A phenylalanine flanked by two arginines marks one helix of the target, a MobA-like NTP transferase domain-containing protein from an unclassified Marinobacter. A 73-residue minibinder meets this patch with two helices, then threads its tail between two target strands.

Target sequence: MGHYKQLLRVPGRGTLLDNAIGQARQLSAQITVVAGAGYPLVRFRCHRQPASWIVCDNWQAGLAESLKAGVAALGPRVLGVFVVLGDQPLLDVDGLKQLARQARDNPAKALGASYGRRTGVPAWIPRALWPQVFQLEGDAGAGVILNRAGAGRVEIAGVQQDVDTPGDWRQVRAMLNAEQS

Starting binder: SDEDEKLFEYIMYLLEEKKLDYNKSPEVKKLAKELERRFTERHGNAGRVVKQGQKINLSDDEADSPYPTLILI

Computed backbone of the complex, before any changes:
């Protein structure tokens, strides 16, 4: 299940990854998918192609390797990077738009979605903080950097409704179908 | 294409019905690599694949976007 969840389909919405690409488009046009598990199968089934794919060979070592692989590939003119996950299909669009707007208003300020007392992805990581990205290990993610930097918090509903189990998928699919009705 | 869809479905059969582990199955990896080759040959520029260690946007057109997004899957 977990290795192939990005192939899960929602009628009328494509795959779970297609949904994540739609969410990423609320943040910016230059979208890169950093893939490990399920590549190239997820690319074959993806109807909303990103601008780029990066295949992270070391994805099993943890989320930090995927984030590092993506950030390492970014060019010199970027001011920072938005980071989203492929398994949060219920993210509020208005919350994503607020993240995008606040990052553009002040690109030097780290921003993250509120998880109560901590922040995490979806996030904006300014370029100045990228040396800390390259120090991450294991399953550590952007949250470590955001909390260390005192990142601004953005309220984005849906951050805690991730898809990890078949039960999670059934619940999320039911909620997505209700939204179409 | 019909041939590409049959290859995809055969790979899924090996993974789901035969319960092969993608990471431990050279035969599945070989078939998946062939599917990728056929997709790239047929569709070309449907999302550029960047080798790990290389840069995403060396072209001037894409370098004008200061606000990239990464999706981690």
């Amino acid at each position: 299940m977990g290795h192939y969840k990005q192939l899960l389909r929602v009628p009328g919405r494509g795959t779970l990854l297609d949904n994540a690409i739609g969410q990423a488009r609320q943040l910016s046009a230059q979208i890169t998918v950093v893939a490990g598990a399920g590549y190239p199968l997820v690319r074959f089934r993806c109807h909303r192609q990103p601008a780029s794919w990066i295949v992270c060979d070391n994805w099993q070592a943890g989320l930090a390797e995927s984030l590092k692989a993506g950030v390492a590939a970014l060019g010199p003119r970027v001011l920072g990077v938005f980071v989203v996950l492929g398994d949060q299909p219920l993210l509020d669009v208005d919350g994503l738009k607020q993240l995008a707007r606040q990052a553009r208003d002040n690109p030097a300020k780290a921003l993250g979605a509120s998880y109560g007392r901590r922040t995490g992805v979806p996030a904006w990581i300014p370029r100045a903080l990228w040396p800390q990205v390259f120090q991450l290990e294991g399953d550590a993610g952007a949250g470590v950097i955001l909390n260390r930097a005192g990142a601004g918090r953005v309220e984005i509903a849906g951050v805690q409704q991730d898809v990890d189990t078949p039960g999670d998928w059934r619940q999320v699919r039911a909620m997505l179908n209700a939204e179409q009705s | 294409s019909d041939e590409d869809e049959k290859l995809f479905e055969y790979i899924m059969y090996l993974l789901e019905e035969k319960k092969l582990d993608y990471n431990k199955s050279p035969e599945v990896k070989k078939l998946a690599k062939e599917l990728e080759r056929r997709f790239t040959e047929r569709h070309g520029n449907a999302g550029r694949v960047v080798k790990q260690g290389q840069k995403i946007n060396l072209s001037d057109d894409e370098a004008d976007s200061p606000y990239p997004t990464l999706i981690l899957i």

Every structure and binding outcome here is computed, and none is measured. Substitutions are always in the binder, and each candidate is built from and compared with the current lead, initially the starting design.

## Candidate 1

How does binding shift, if at all, with A32L?

Prediction: It doesn't shift appreciably. In the second helix, alanine touches target P40, and leucine also reaches L41. Binder E36 loses its salt bridge to target R43, perhaps offsetting the added hydrophobic contact.

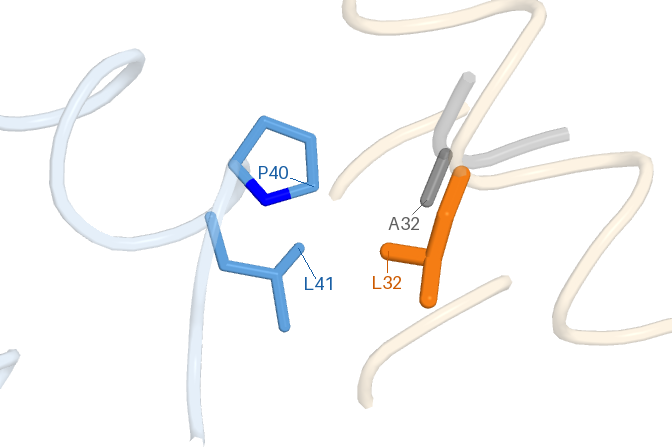
A32L beside target P40 and L41, with the old side chain gray, the new one orange and target residues blue. In every panel, a dashed line is a polar contact in that particular model; only those that persist from model to model count as bonds in the text.

## Candidate 2

Is L72A an upgrade over the current lead?

Prediction: No, it's a sideways move. Alanine gives up this tail leucine's contacts with target V34, L63, S66, L67 and V83, but keeps the backbone hydrogen bonds to V84 and G86. Strand pairing may matter more here than the side chain.

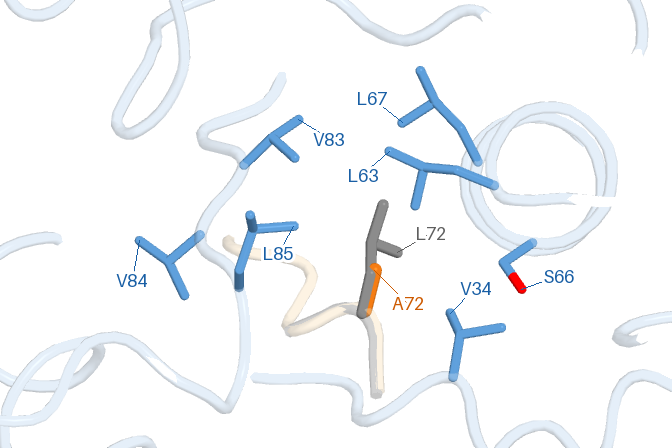
L72A among target V34, L63, S66, L67 and V83.

## Candidate 3

Would I56L/T69W/I71F make a stronger or weaker binder?

Prediction: Neither; it is comparable to before. Loop residue L56 keeps target A73 but loses T32 and I54. Binder W69 and F71 switch their backbone pairing from target Q30, T32 and V34 to F82 and V84, suggesting that the tail slips to accommodate the rings.

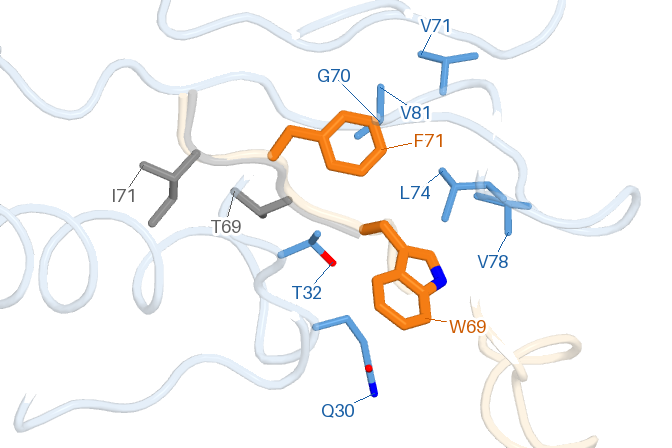
I71F and T69W near target Q30, T32, V71, L74 and V81.

## Candidate 4

In which direction does T40D shift affinity?

Prediction: Upward; affinity likely rises. Threonine in the second helix only grazes target R43, whereas aspartate forms a salt bridge with it. This charge pairing plausibly explains the gain, although binder F8 and E62 also acquire contacts. This becomes the current lead.

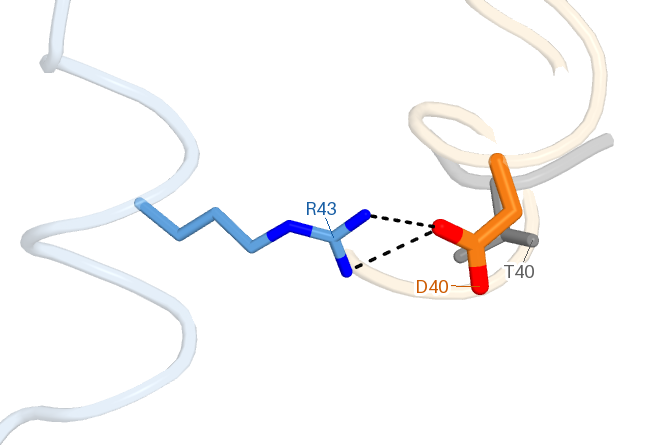
T40D beside target R43.

## Candidate 5

Could E36D/E41A/A46I weaken the interaction?

Prediction: Unlikely; it should stay similar. The shorter acid at binder position 36 still bonds to target Y39 and R43, and position 41 makes no lasting contact either way. In the following loop, isoleucine loses alanine's backbone hydrogen bond to target R43 without evident net cost.

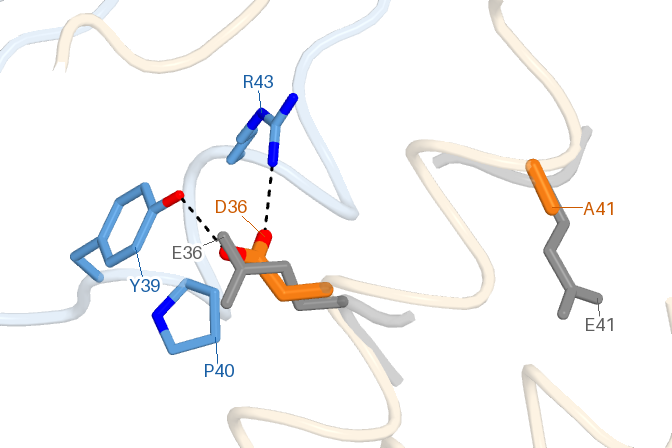
E36D and E41A, with target Y39, P40 and R43.

## Candidate 6

True or false: T69V would boost affinity.

Prediction: False; affinity stays level. Valine preserves the tail's strand pairing and trades threonine's hydrogen bond to target S28 for nonpolar contacts, including I31 and V84. The exchange appears roughly even.

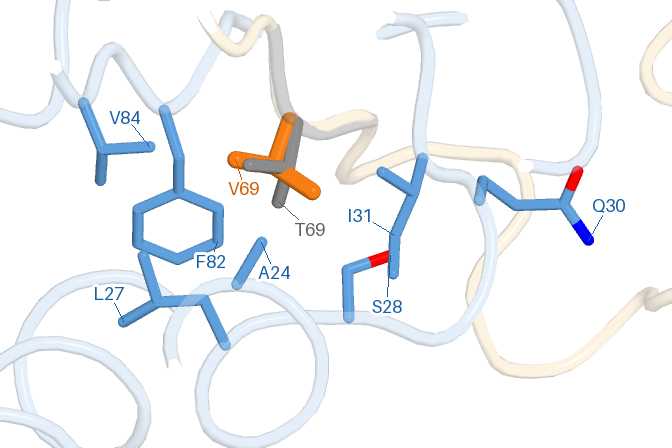
T69V among target A24, S28, I31, F82 and V84.

## Candidate 7

Does binding shift with Q54L/L58M/L72V?

Prediction: It holds about steady. Binder loop position 54 only brushes target A73 before and after, while position 58 loosens against Q30. Binder V72 keeps its backbone bonds but, of leucine's side-chain partners, retains only target L63. This fits the tolerance seen with alanine.

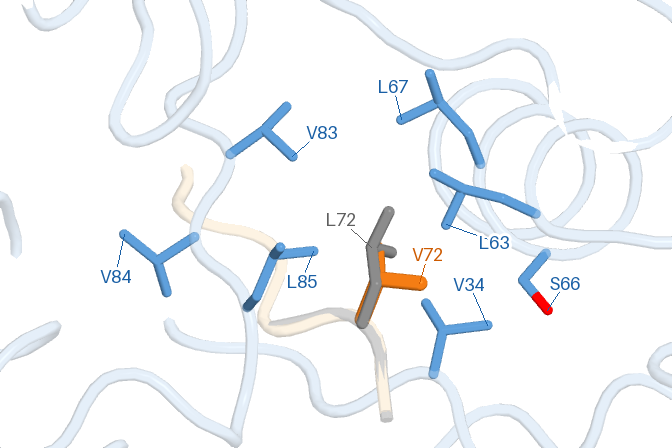
L72V among target V34, L63, S66, L67 and V83.

## Candidate 8

Is D4I/A32F/K55Y an upgrade?

Prediction: No, it's a downgrade. In the first helix, I4 loses aspartate's contact with target F44, though binder F32 adds target L41. In the loop, tyrosine lies along target A73 to P76 but forfeits lysine's hydrogen bonds to the A72 and L74 backbone. Either loss could contribute.

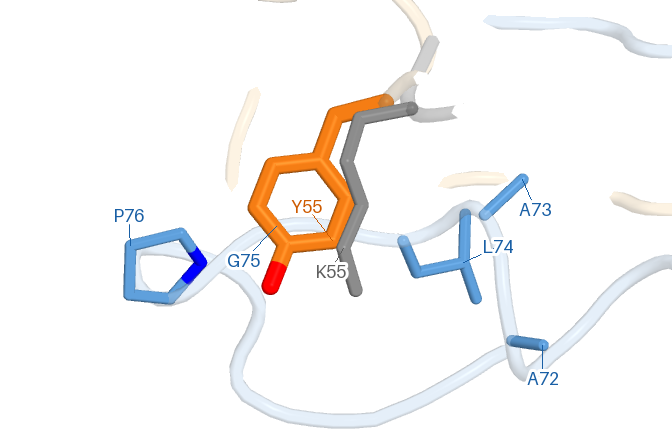
K55Y beside target A72, A73, L74, G75 and P76.

## Candidate 9

Would you call the E36D/D40T/T69V binder stronger or weaker?

Prediction: Neither; it is about the same. Binder D36 maintains a salt bridge to target R43, and V69 again swaps a hydrogen bond for nonpolar contact. The restored T40 now hydrogen-bonds to target R43, which may explain why surrendering the aspartate costs little in this combination.

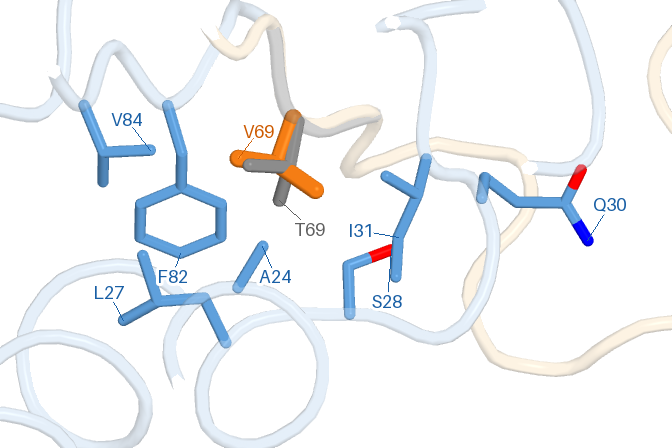
T69V with target A24, S28, I31, F82 and V84.

## Candidate 10

Which way does L15V/P66D/Y67M move affinity?

Prediction: Neither direction; affinity is likely unchanged. In the first helix, V15 still touches target Y4. Just before the tail strand, D66 and M67 retain backbone bonds to target L79 and S28. Methionine loses target L79 and P107 but adds A103 and keeps F82, R104 and W124, so a ring seems optional.

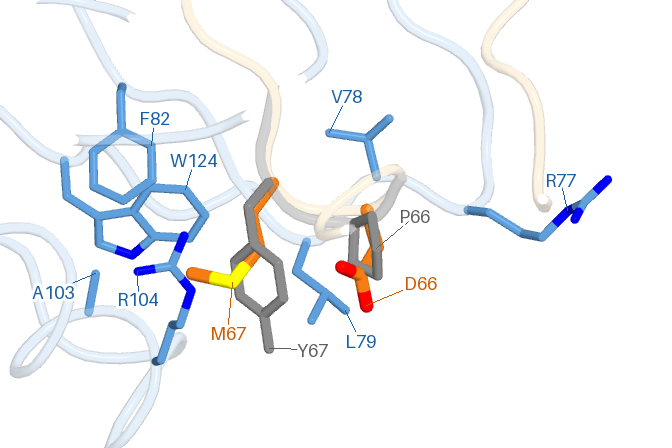
Y67M and P66D near target L79, F82, A103, R104 and W124.

## Candidate 11

Could S65N/T69V/I71M weaken the interaction?

Prediction: Unlikely; it should strengthen it. Serine at binder position 65 makes little contact, whereas asparagine hydrogen-bonds to target S28, perhaps replacing the bond that T69V removes. Flexible M71 stays among target A20, I21, V33 and V84, exchanging A24 and I31 for G86. T69V alone is neutral, so the gain probably needs one or both of its companions. All three carry forward in the current lead.

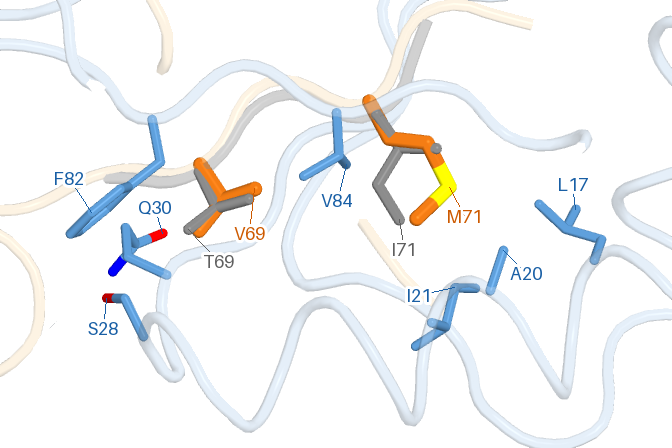
I71M and T69V among target A20, I21, S28, F82 and V84.

## Candidate 12

True or false: N23D/A32L/Y67F would raise affinity.

Prediction: True, affinity goes up. Loop residue D23 turns a glancing contact with target Q60 into a hydrogen bond, and binder L32 again reaches target L41. Binder F67, lacking tyrosine's hydroxyl, trades target L79 for F82 and P107. A32L alone is neutral in the starting design, and the other substitutions are not isolated. This becomes the current lead.

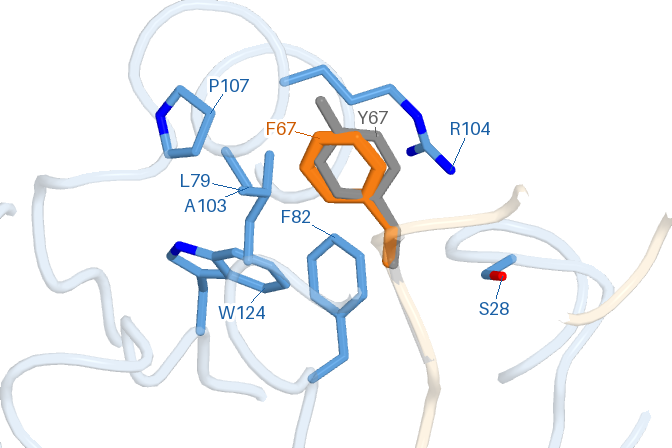
Y67F near target L79, F82, R104, P107 and W124.

## Candidate 13

How does binding respond to E5D/A46M/Q52S?

Prediction: It shifts downward. In the first helix, D5 keeps the salt bridge to target R45 but loses F44, while binder M46 preserves alanine's contacts. Loop residue S52 gains a backbone bond to target V55 but lacks glutamine's hydrogen bonds to D57 and N58. Shorter reach at binder position 5 or 52 may be responsible.

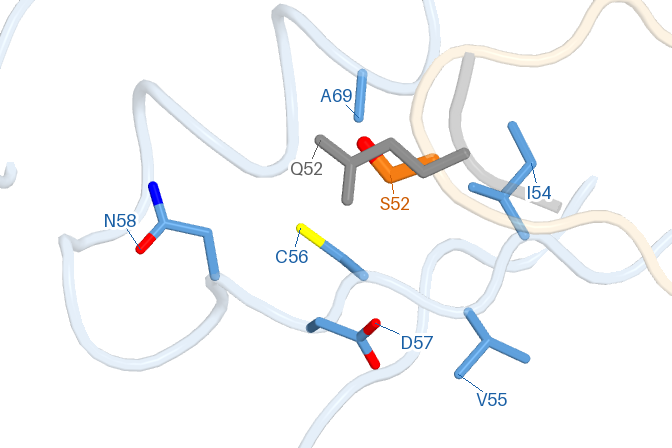
Q52S near target V55, C56, D57, N58 and A69.

## Candidate 14

Does F8D/E36V/A63Y improve on the current lead?

Prediction: No, it's a large downgrade. Aspartate in the first helix abandons phenylalanine's contacts with target L7, L41, F44 and R45, and binder D4 and E5 disengage too. Binder V36 touches target P40 and F44 but cannot bond to Y39 or R43 as glutamate does. Position 63 stays peripheral. Losing both hydrophobic and charged anchors probably explains the drop.

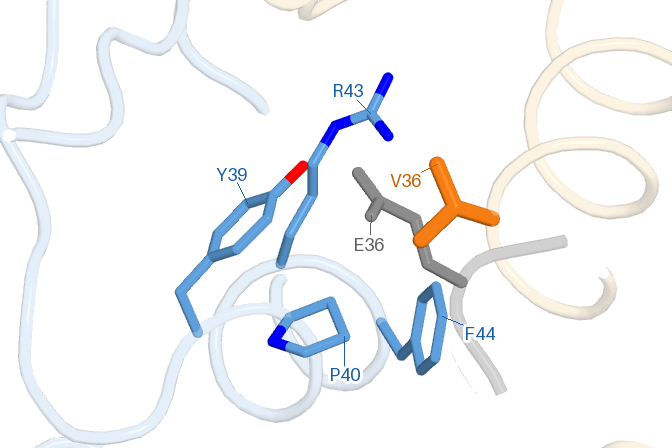
E36V beside target Y39, P40, R43 and F44.

## Candidate 15

With L15Y/A46G/M71Q, is the binder stronger or weaker?

Prediction: Weaker. Binder Y15 still meets target Y4, while G46 loses target Q49 and adds a backbone bond to W53. Binder Q71 finds hydrogen bonds to the backbone of target I21 and L85, but brings an amide into nonpolar surroundings. Burying that polar group is a plausible cost, though it is not tested alone.

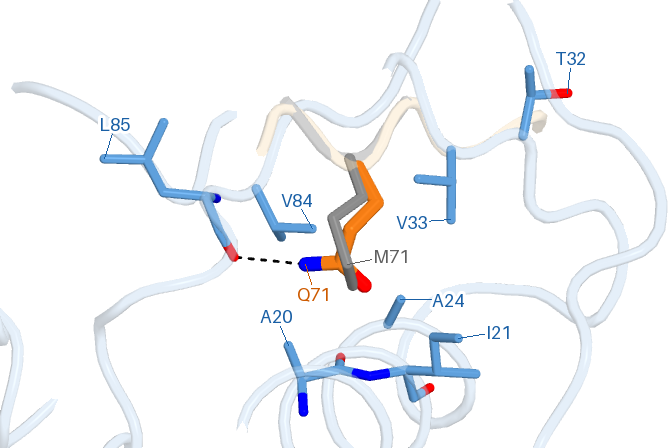
M71Q among target A20, I21, V33, V84 and L85.

## Candidate 16

Predict the direction in which D40T/F67L/I73V shifts affinity.

Prediction: Downward; affinity likely drops. Binder T40 gives up the salt bridge to target R43, this time without a compensating hydrogen bond. Binder L67 exchanges target P107 for L79, and the smaller terminal V73 no longer reaches target L17. Any of these could contribute.

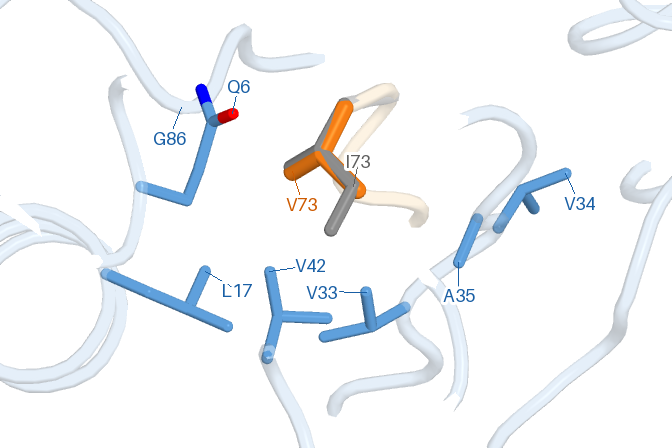
I73V near target Q6, L17, V33 and A35.

## Candidate 17

Could E9Y/P66S/L70A weaken the interaction?

Prediction: Yes, it likely does. In the first helix, Y9 replaces a salt bridge to target R45 with a hydrogen bond, while binder S66 retains proline's contacts. Binder A70 keeps its strand pairing but loses leucine's contacts with target T32, G70, V71, L74 and V81. The lost charge pair or the emptied pocket may be to blame.

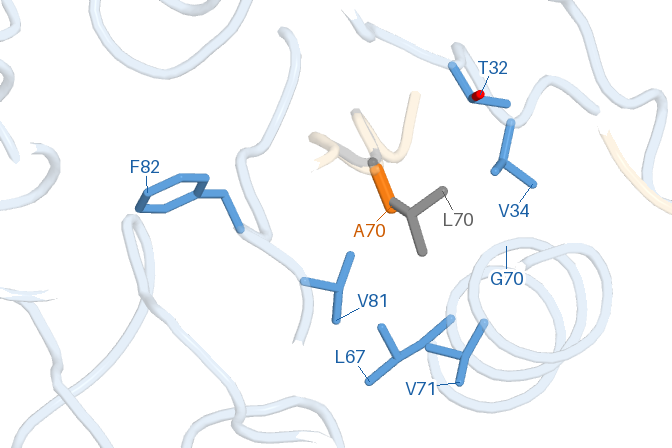
L70A among target T32, G70, V71 and V81.

## What this target wants

The best design is candidate 12, carrying N23D/A32L/T40D/S65N/Y67F/T69V/I71M. It has a confidently modelled interface and is predicted to bind far better than the starting design.

Final binder: SDEDEKLFEYIMYLLEEKKLDYDKSPEVKKLLKELERRFDERHGNAGRVVKQGQKINLSDDEADNPFPVLMLI

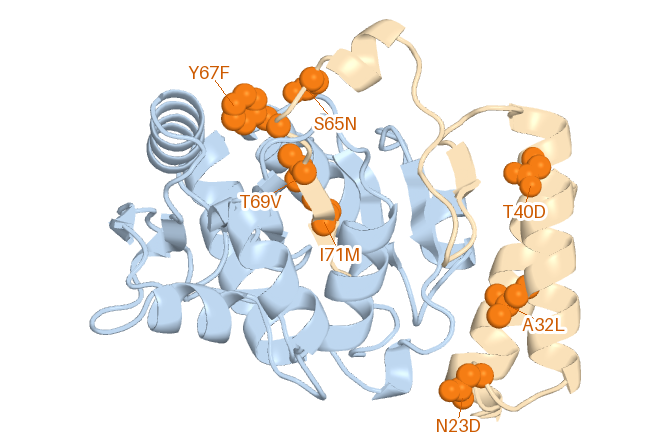
The final complex, with the target pale blue, the binder pale orange and side chains that differ from the start as orange spheres.

On the binder's helices, the predictions favor a hydrophobic side chain such as F8 against target L41 and F44, with acids alongside: binder positions 36 and 40 for target R43, and 5 and 9 for R45. D40 has the clearest support as a lone substitution, although its benefit depends on context.

In the tail, they favor continuous backbone pairing with both target strands and nonpolar side chains at binder positions 67, 70, 71 and 73. Position 69 accepts threonine or valine, and 72 tolerates shrinking despite leucine's extensive contacts. In the loops, they favor hydrogen bonding from binder D23, Q52, K55 and N65.

They disfavor, most strongly, stripping binder F8 and E36 together. Polar residues at 71, smaller ones at 70 or 73, and lost loop hydrogen bonds also look best avoided, though that evidence comes from combined substitutions.